# Fitting a nanobody to an Aphanomyces oxidoreductase

The surface this nanobody covers runs from a short strand near the end of the target's chain, across neighbouring helices and loops, to a serine-rich loop near the chain's beginning. The target is an oxidoreductase FAD/NAD(P)-binding domain-containing protein from Aphanomyces.

Target sequence: MLGPQGSFGYSGVGTISLSPSVAARPVKDIAMVAAGSGITPMLTLINAVMRGSVFDTTKLTLIYCNRSPAHVIAKSTLAPLHNMFPGRFRWLNVLSTDGGGGGEKKEADDEDVKPFVVGSRLTRAMLEANLPPPSDQVCVVFCGPPSFDEFVGVELRALGYPWVHQF

Starting nanobody: EVQLVESGGGLVQAGGSLRLSCAASGRTSSIKAMGWFRQAPGKERTFVARISLSDGSTYYADSVKGRFTISRDNAKNTVYLQMNSLKPEDTAIYYCAAEVDYGKTSFYAYWGQGTQVTVSS

This is the structural model for those sequences.
């Protein structure tokens, strides 16, 4: 659990530790907001929650932002979870483009990316509509490029999430 | 260390108004925002309103927009929640909370003891 400055850890069965100075506490929902390579810490968390104890009923929501379907990585991990466990894992793709504007033919696995929104960047309204309502049993984590992190951090605090962590 | 003390709760008829106060004392310099949360019987504690202490910006849960107003008095280190057009669904214990940053984590670290608001039909 110890990192250089405050660390995020998942102890199983909906228990999260934040930093050495903050006691671990339970949640019912973990929301993840990621862009690009910011998916990497989310995959670690998804694995810990979904492959943990059979008694772990923690729900996960992933909003994953990319430029196009071709930029979405980890489809082989995300798609089976989304399809097999819809009551526990929800995956929402926000894409700036559908990938057709460059004239390139889509890769076969790009058809497995189910866009929630195309032609838009992430907005406050999307966060409000798709994340679990703010409560003391919800933790929201996010990771992406600096401008994404700045935007998401400001918006999540404004929306009243009492527990927000930037990877 | 920060202490938060709520006041102003009580029994009110539907359609009525109440004003809650939250006085903060102690080492308040680390607080980034103040918020109100509420807990109805058997429910989790949910967000109501937030005010930033740096720029005064406010945000409200959809269920209270247009009816509730959060404000602050910097001279008295006090935050208020004006609740108008109250509905029975607003019945809850209302908690004041203070948001701090711990590195890359924002967390409401300090909570008051709560004040009961009961709205009768």
């Amino acid at each position: 659990m110890l990192g250089p400055q405050g660390s995020f850890g998942y102890s199983g069965v909906g228990t999260i530790s934040l930093s050495p100075s903050v006691a671990a506490r339970p949640v019912k929902d973990i929301a993840m907001v990621a862009a690009g390579s910011g998916i990497t810490p989310m995959l670690t968390l998804i694995n810990a929650v979904m492959r943990g104890s059979v008694f772990d009923t923690t729900k996960l929501t992933l909003i994953y932002c990319n430029r196009s379907p071709a930029h979405v990585i980890a489809k082989s991990t995300l798609a089976p979870l989304h399809n097999m466990f819809p009551g526990r894992f929800r995956w929402l793709n926000v894409l700036s483009t559908d990938g057709g504007g460059g004239g390139e033919k889509k890769e076969a696995d790009d058809e497995d990316v189910k866009p929630f929104v195309v032609g838009s960047r992430l907005t406050r309204a999307m966060l409000e509509a798709n994340l679990p309502p703010p409560s003391d049993q919800v933790c929201v984590v996010f990771c992406g490029p600096p401008s994404f992190d700045e935007f998401v951090g400001v918006e999540l605090r404004a929306l009243g999430y009492p527990w927000v962590h930037q990877f | 260390e920060v202490q938060l003390v709520e006041s102003g709760g009580g029994l009110v008829q539907a359609g009525g108004s109440l004003r809650l106060s939250c006085a903060a004392s102690g080492r308040t310099s680390s607080i980034k925002a103040m918020g109100w949360f509420r807990q109805a019987p058997g429910k989790e504690r949910t967000f109501v309103a937030r005010i930033s202490l740096s720029d005064g910006s406010t945000y409200y849960a959809d269920s209270v927009k247009g009816r509730f107003t959060i404000s602050r008095d910097n001279a008295k280190n006090t935050v208020y929640l004006q609740m108008n057009s109250l509905k029975p669904e607003d019945t809850a214990i209302y908690y004041c909370a203070a948001e701090v940053d711990y590195g890359k984590t924002s967390f409401y670290a300090y909570w008051g003891q709560g004040t009961q608001v009961t709205v009768s039909s």

Residues are numbered sequentially along each chain, not by an antibody scheme. The binder's CDR3 loop lies along target residues Pro162 to Gln166 and reaches the target loop around Leu18. CDR2 meets the helices carrying the target's Glu128 and Arg157, while the framework covers the target's Pro134 to Gln137.

Every structure and binding change here comes from a computational prediction, and none is a laboratory measurement. Each mutant makes one swap in the baseline, the best design so far, and is judged against it.

## CDR3 along the target's loop and strand

Would changing the binder's tyrosine 102 to glutamate hurt its grip, given that the ring rests on the target's Val22? No, the grip is predicted to improve. Glu102 hydrogen bonds to the target's Ser19 and Ser21, and a carboxylate probably suits these polar neighbours better than a ring does. A salt bridge between binder Lys65 and target Glu128 disappears, but the mutant still becomes the baseline.

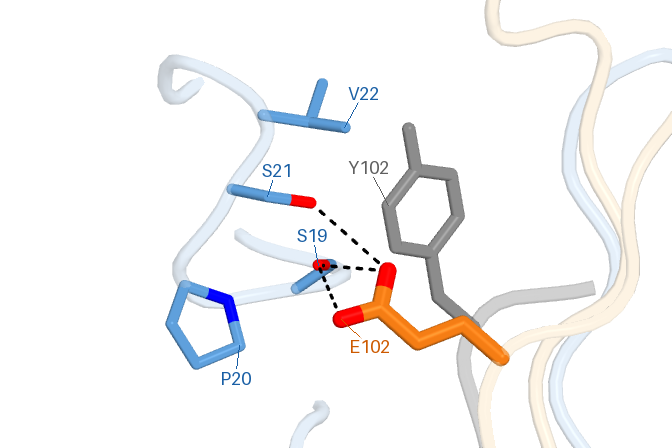
Tyrosine 102 to glutamate, with the old side chain in gray, the new one in orange and target residues Ser19 to Val22 in blue. Each close-up shows one of several predicted models, with close polar atoms joined by dashes; the text counts only contacts that most of the models share.

The binder's Thr105 hydrogen bonds to the target's Ser7, His165 and Leu18 backbone, and also leans on Leu18. What does threonine 105 to serine mean for target engagement? Stronger engagement is predicted, and the swap is kept. Ser105 retains the bonds to His165 and the Leu18 backbone while giving up the other contacts. Serine is threonine without a methyl group, so the gain may reflect an easier fit in a tight space.

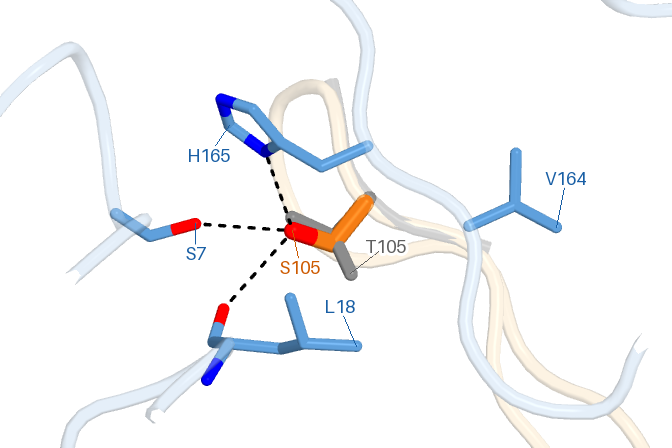
Threonine 105 to serine, among the target's Ser7, Leu18, Val164 and His165.

The binder's Tyr108 lies against the target's Pro162, and their backbones share a hydrogen bond. Does tyrosine 108 to aspartate bring stronger binding than the baseline's? No, predicted binding weakens sharply, and the mutant cannot be placed reliably on the target. Aspartate could in principle make the same backbone bond, which suggests that the trouble is the missing ring or the added charge.

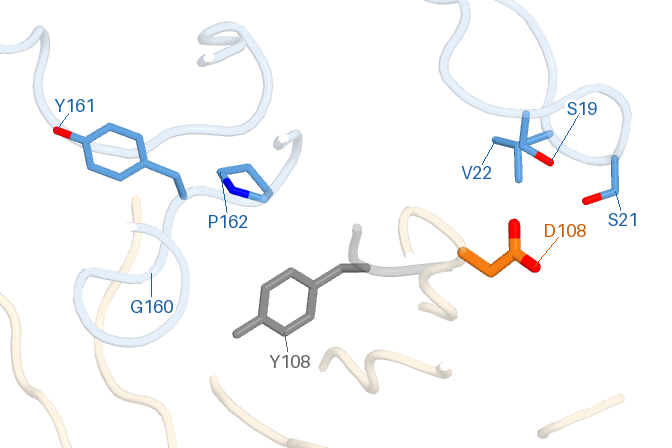
Tyrosine 108 to aspartate, laid onto the baseline's pose near the target's Val22, Tyr161 and Pro162.

Would serine 105 to leucine loosen the binder's hold, given the serine's bonds to the target's His165 and Leu18 backbone? Yes, the modelled hold is much weaker. Leu105 touches Leu18 but makes neither hydrogen bond, and the binder's Phe107 loses contact with the target's Leu18 and Ser19. The larger side chain may be pushing that loop away. Binder Lys65 regains its salt bridge to target Glu128 without rescuing the mutant.

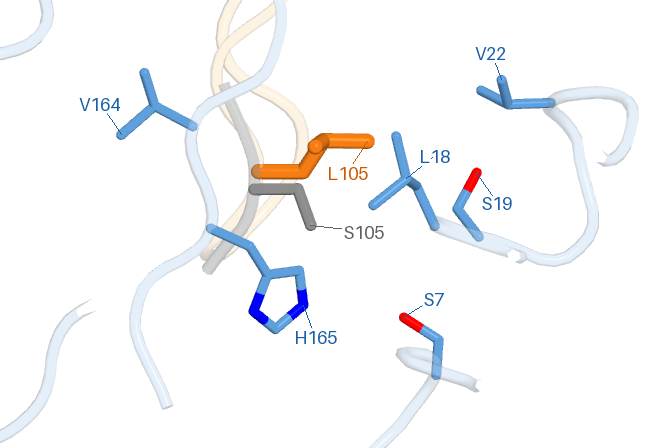
Serine 105 to leucine, beside the target's Leu18, Ser19 and His165.

The baseline's Ser105 therefore still links the target's Leu18 and His165. How does serine 105 to proline affect engagement? It is expected to be far weaker, and no trustworthy bound arrangement emerges. Proline has no hydroxyl and restricts the backbone, and either feature could unsettle a residue whose neighbours both pair with the target's strand.

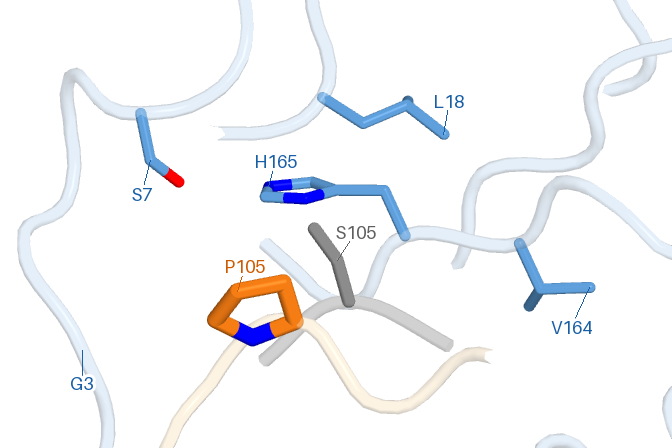
Serine 105 to proline, with the target's Ser7, Leu18, Val164 and His165.

## Where the helices meet the strand

The binder's Asp101 only grazes the target's Arg157. Does aspartate 101 to glutamate strengthen binding? No, computed binding roughly matches the baseline, which keeps its aspartate. The longer side chain does form a salt bridge with Arg157. Perhaps the attraction only just repays the cost of shedding water and holding a flexible side chain still.

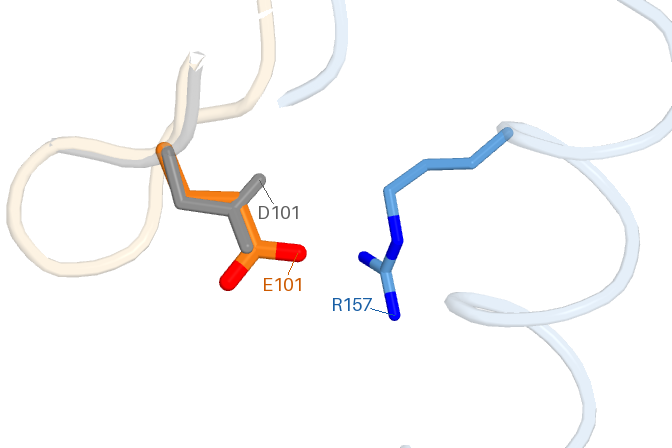
Aspartate 101 to glutamate, next to the target's Arg157.

The binder's Ser106 sits against the target's Arg157 and pairs backbone to backbone with its Val164. Would serine 106 to glutamine hurt the grip? Yes, it is predicted to weaken binding. Gln106 keeps both contacts, adds a hydrogen bond to Arg157 and presses on Val164, while binder Asp101 gains a salt bridge to Arg157. These contacts do not explain the loss, though fitting in a longer side chain may carry some strain.

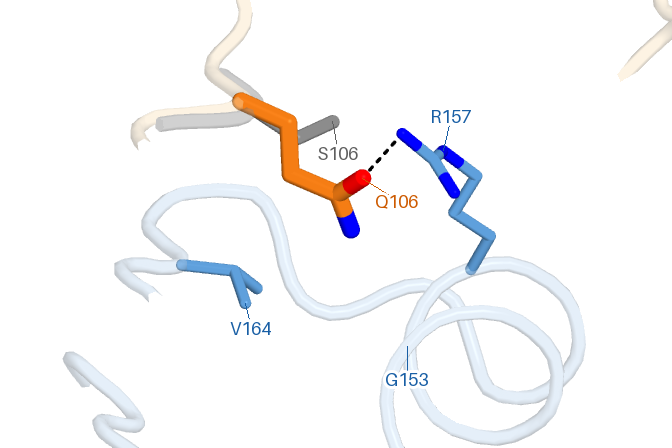
Serine 106 to glutamine, with the target's Gly153, Arg157 and Val164.

In CDR2, Tyr59 hydrogen bonds to the target's Glu128 and covers its Ala158 and Leu159. What follows for engagement from tyrosine 59 to tryptophan? The prediction is a large drop. Trp59 touches the target's Arg124 and Ala158, but the Glu128 bond and the Leu159 contact are gone. Tyrosine seems to offer a pairing that tryptophan cannot: a ring that fits one helix and a hydroxyl that reaches the other.

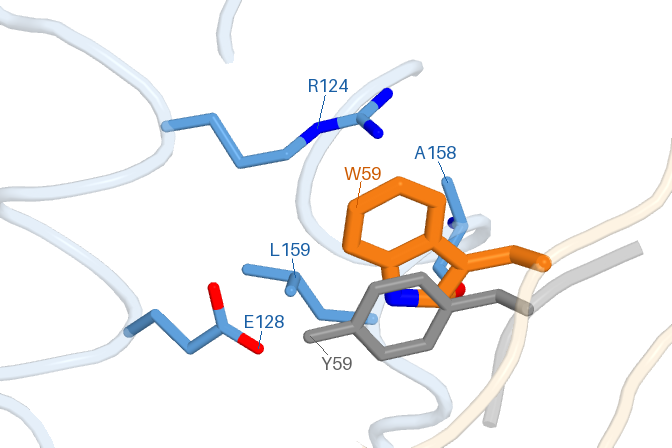
Tyrosine 59 to tryptophan, among the target's Arg124, Glu128, Ala158 and Leu159.

Back in CDR3, Tyr108 holds the target's Pro162 through both packing and a backbone bond. Does tyrosine 108 to proline improve on the baseline? No, modelled binding falls steeply, leaving no dependable structure to inspect. Like aspartate, proline removes the aromatic ring, which may be the shared cause. It also lacks the amide hydrogen that a backbone needs to donate a hydrogen bond.

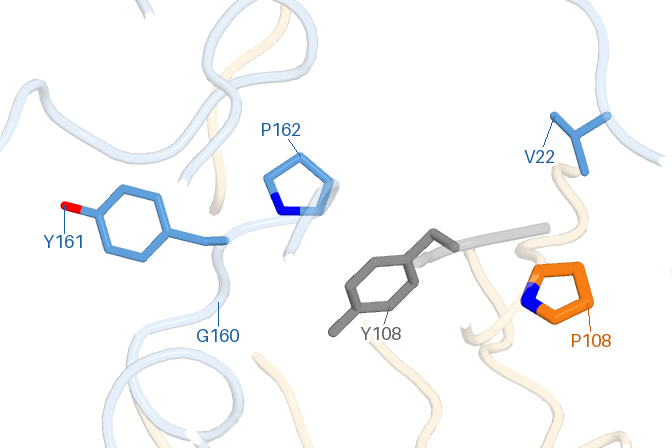
Tyrosine 108 to proline, laid onto the baseline's pose beside the target's Gly160, Tyr161 and Pro162.

Would serine 106 to alanine cost the binder any grip where the serine meets the target's Arg157 and Val164? No, predicted binding holds about steady, and the baseline is unchanged. Ala106 keeps the Arg157 contact and the backbone bond to Val164, and binder Asp101 again forms a salt bridge with Arg157. Taken with the glutamine mutant, this suggests that small size matters more here than the hydroxyl.

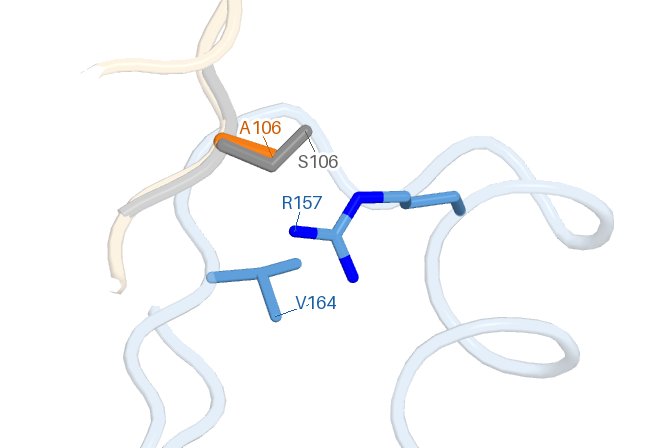
Serine 106 to alanine, beside the target's Arg157 and Val164.

## Polar contacts in CDR3 and CDR2

The binder's Glu102 hydrogen bonds to the target's Ser19 and Ser21. What is the consequence of glutamate 102 to lysine for engagement? It is computed to be far weaker. Lys102 bonds to Ser21 alone. A forked carboxylate can accept hydrogen bonds from both serines, and lysine's positively charged amine, a donor, appears to be a poor substitute.

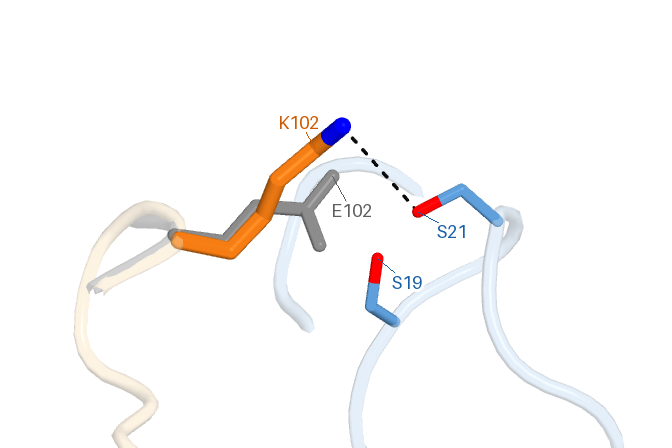
Glutamate 102 to lysine, with the target's Ser19 and Ser21.

Arg50 in CDR2 rests on the target's Arg157 and hydrogen bonds to its backbone. Does arginine 50 to phenylalanine give tighter binding? No, binding is predicted to be much weaker, and the binder's position becomes uncertain. Two arginines side by side might look unfavorable, but phenylalanine's ring cannot replace the hydrogen bond, which may be worth more than any relief from repulsion.

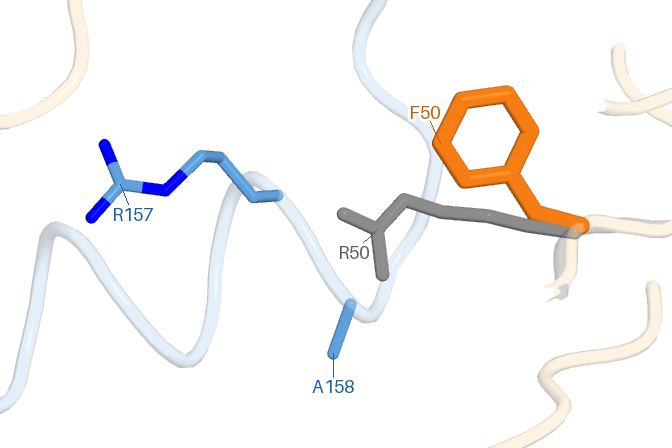
Arginine 50 to phenylalanine, laid onto the baseline's pose by the target's Arg157 and Ala158.

Would serine 105 to aspartate harm the binder's hold where the hydroxyl bonds to the target's His165 and Leu18 backbone? Yes, the expected loss is large. Asp105 bonds to the target's Ser7 and His165 but not to Leu18, and binder Lys104 loses its backbone pairing with target Gln166. Added salt bridges, from binder Lys65 to target Glu128 and binder Asp101 to target Arg157, do not compensate. The larger, charged group probably disturbs how CDR3 lines up with the strand.

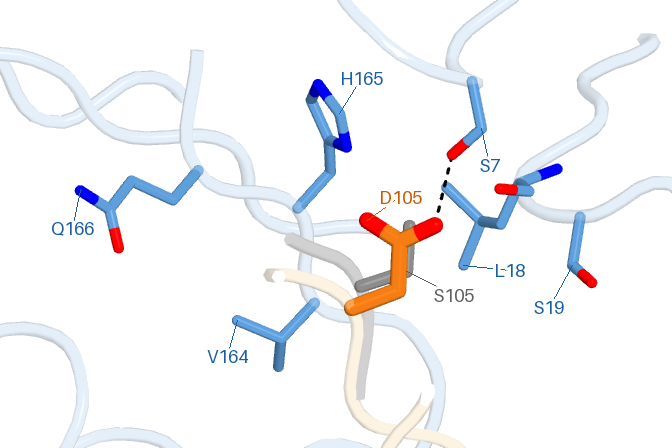
Serine 105 to aspartate, among the target's Ser7, Leu18, His165 and Gln166.

With the baseline's Glu102 still spanning the target's Ser19 and Ser21, what does glutamate 102 to asparagine do to engagement? Weaker engagement is predicted. Asn102 makes only glancing contact with the target's Ser7, Leu18 and Ser19. Being polar is apparently not enough, as this shorter, neutral side chain makes neither of glutamate's hydrogen bonds.

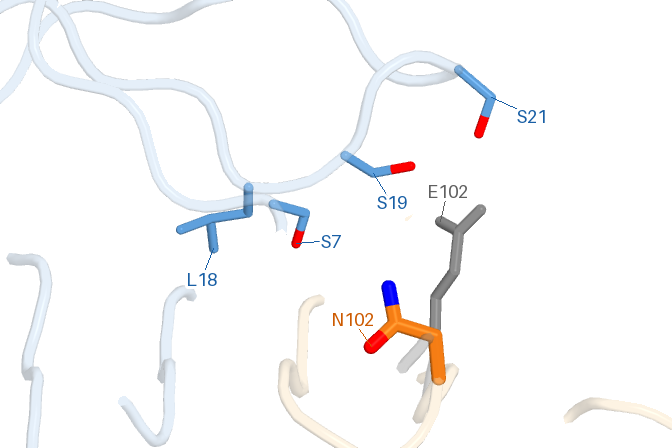
Glutamate 102 to asparagine, near the target's Ser7, Leu18, Ser19 and Ser21.

## Around the target's Arg157

The binder's Asp101 makes little contact with the target's Arg157 in the baseline. Does aspartate 101 to isoleucine bring stronger binding? Yes, stronger binding is predicted, and this mutant becomes the baseline. Ile101 packs against Arg157, plausibly using the hydrocarbon stretch of that side chain. Elsewhere, binder Glu99 recovers the salt bridge to Arg157 that it has in the starting design, binder Trp111 meets target Trp163, and binder Asp62 no longer sits near the like-charged target Glu128. The benefit may come partly from these wider adjustments.

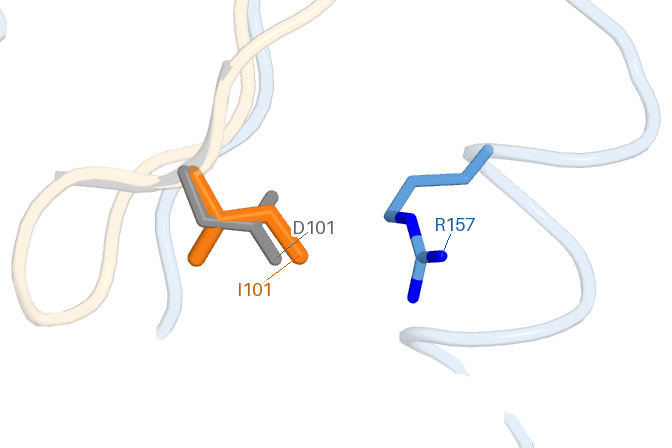
Aspartate 101 to isoleucine, next to the target's Arg157.

With Ile101 in place, the binder's Ser106 still touches the target's Arg157 and pairs with its Val164 backbone. Would serine 106 to alanine hurt the grip in this setting? No, binding is expected to stay about the same, so serine remains. Alanine preserves both contacts, again suggesting that the hydroxyl contributes little.

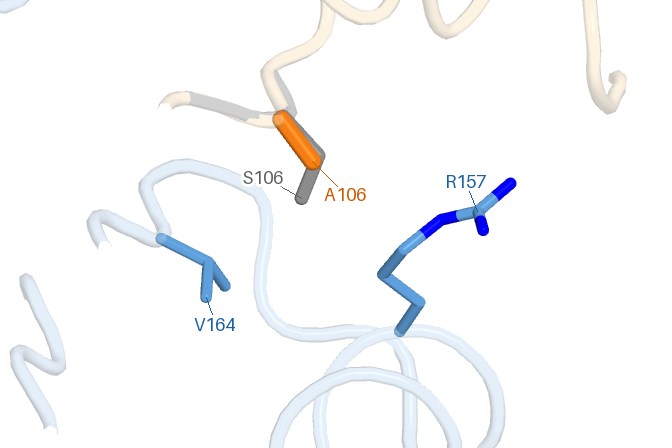
Serine 106 to alanine, with the target's Arg157 and Val164.

## What this surface asks of a binder

The best design carries three CDR3 swaps: tyrosine 102 to glutamate, threonine 105 to serine and aspartate 101 to isoleucine. It is predicted to bind far better than the starting nanobody, and its interface is modelled with confidence.

Final nanobody: EVQLVESGGGLVQAGGSLRLSCAASGRTSSIKAMGWFRQAPGKERTFVARISLSDGSTYYADSVKGRFTISRDNAKNTVYLQMNSLKPEDTAIYYCAAEVIEGKSSFYAYWGQGTQVTVSS

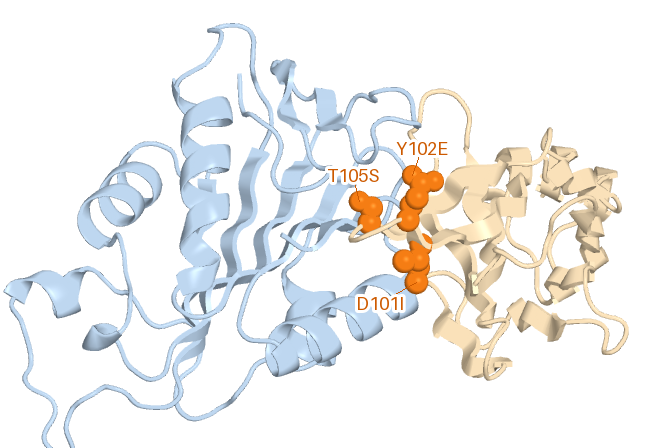
The whole final complex, with the target in pale blue, the binder in pale orange and the side chains that differ from the start as orange spheres.

The predictions favor a CDR3 whose backbone at positions 104, 106 and 108 pairs with the target's Gln166, Val164 and Pro162. Along that stretch, they prefer a small hydroxyl at binder position 105, serine or alanine at 106, and tyrosine at 108. Nearby, they favor glutamate at 102 to reach the target's Ser19 and Ser21, and hydrophobic isoleucine over either acid at 101, against the target's Arg157.

In CDR2, they favor keeping Arg50 and Tyr59, which both combine packing with a hydrogen bond, though each is compared with just one alternative. The binder's Phe107 and its framework residues Phe37, Glu44, Arg45 and Phe47 also line the modelled interface, but no mutant tests them.

The swaps to avoid, by these predictions, are bulk at binder positions 105 and 106, proline or aspartate at 105 and 108, and lysine or asparagine at 102. An extra salt bridge is a poor guide by itself, since several mutants gain one and fare the same or worse. The predictions favor side chains that fit the available space and leave the backbone pairing intact.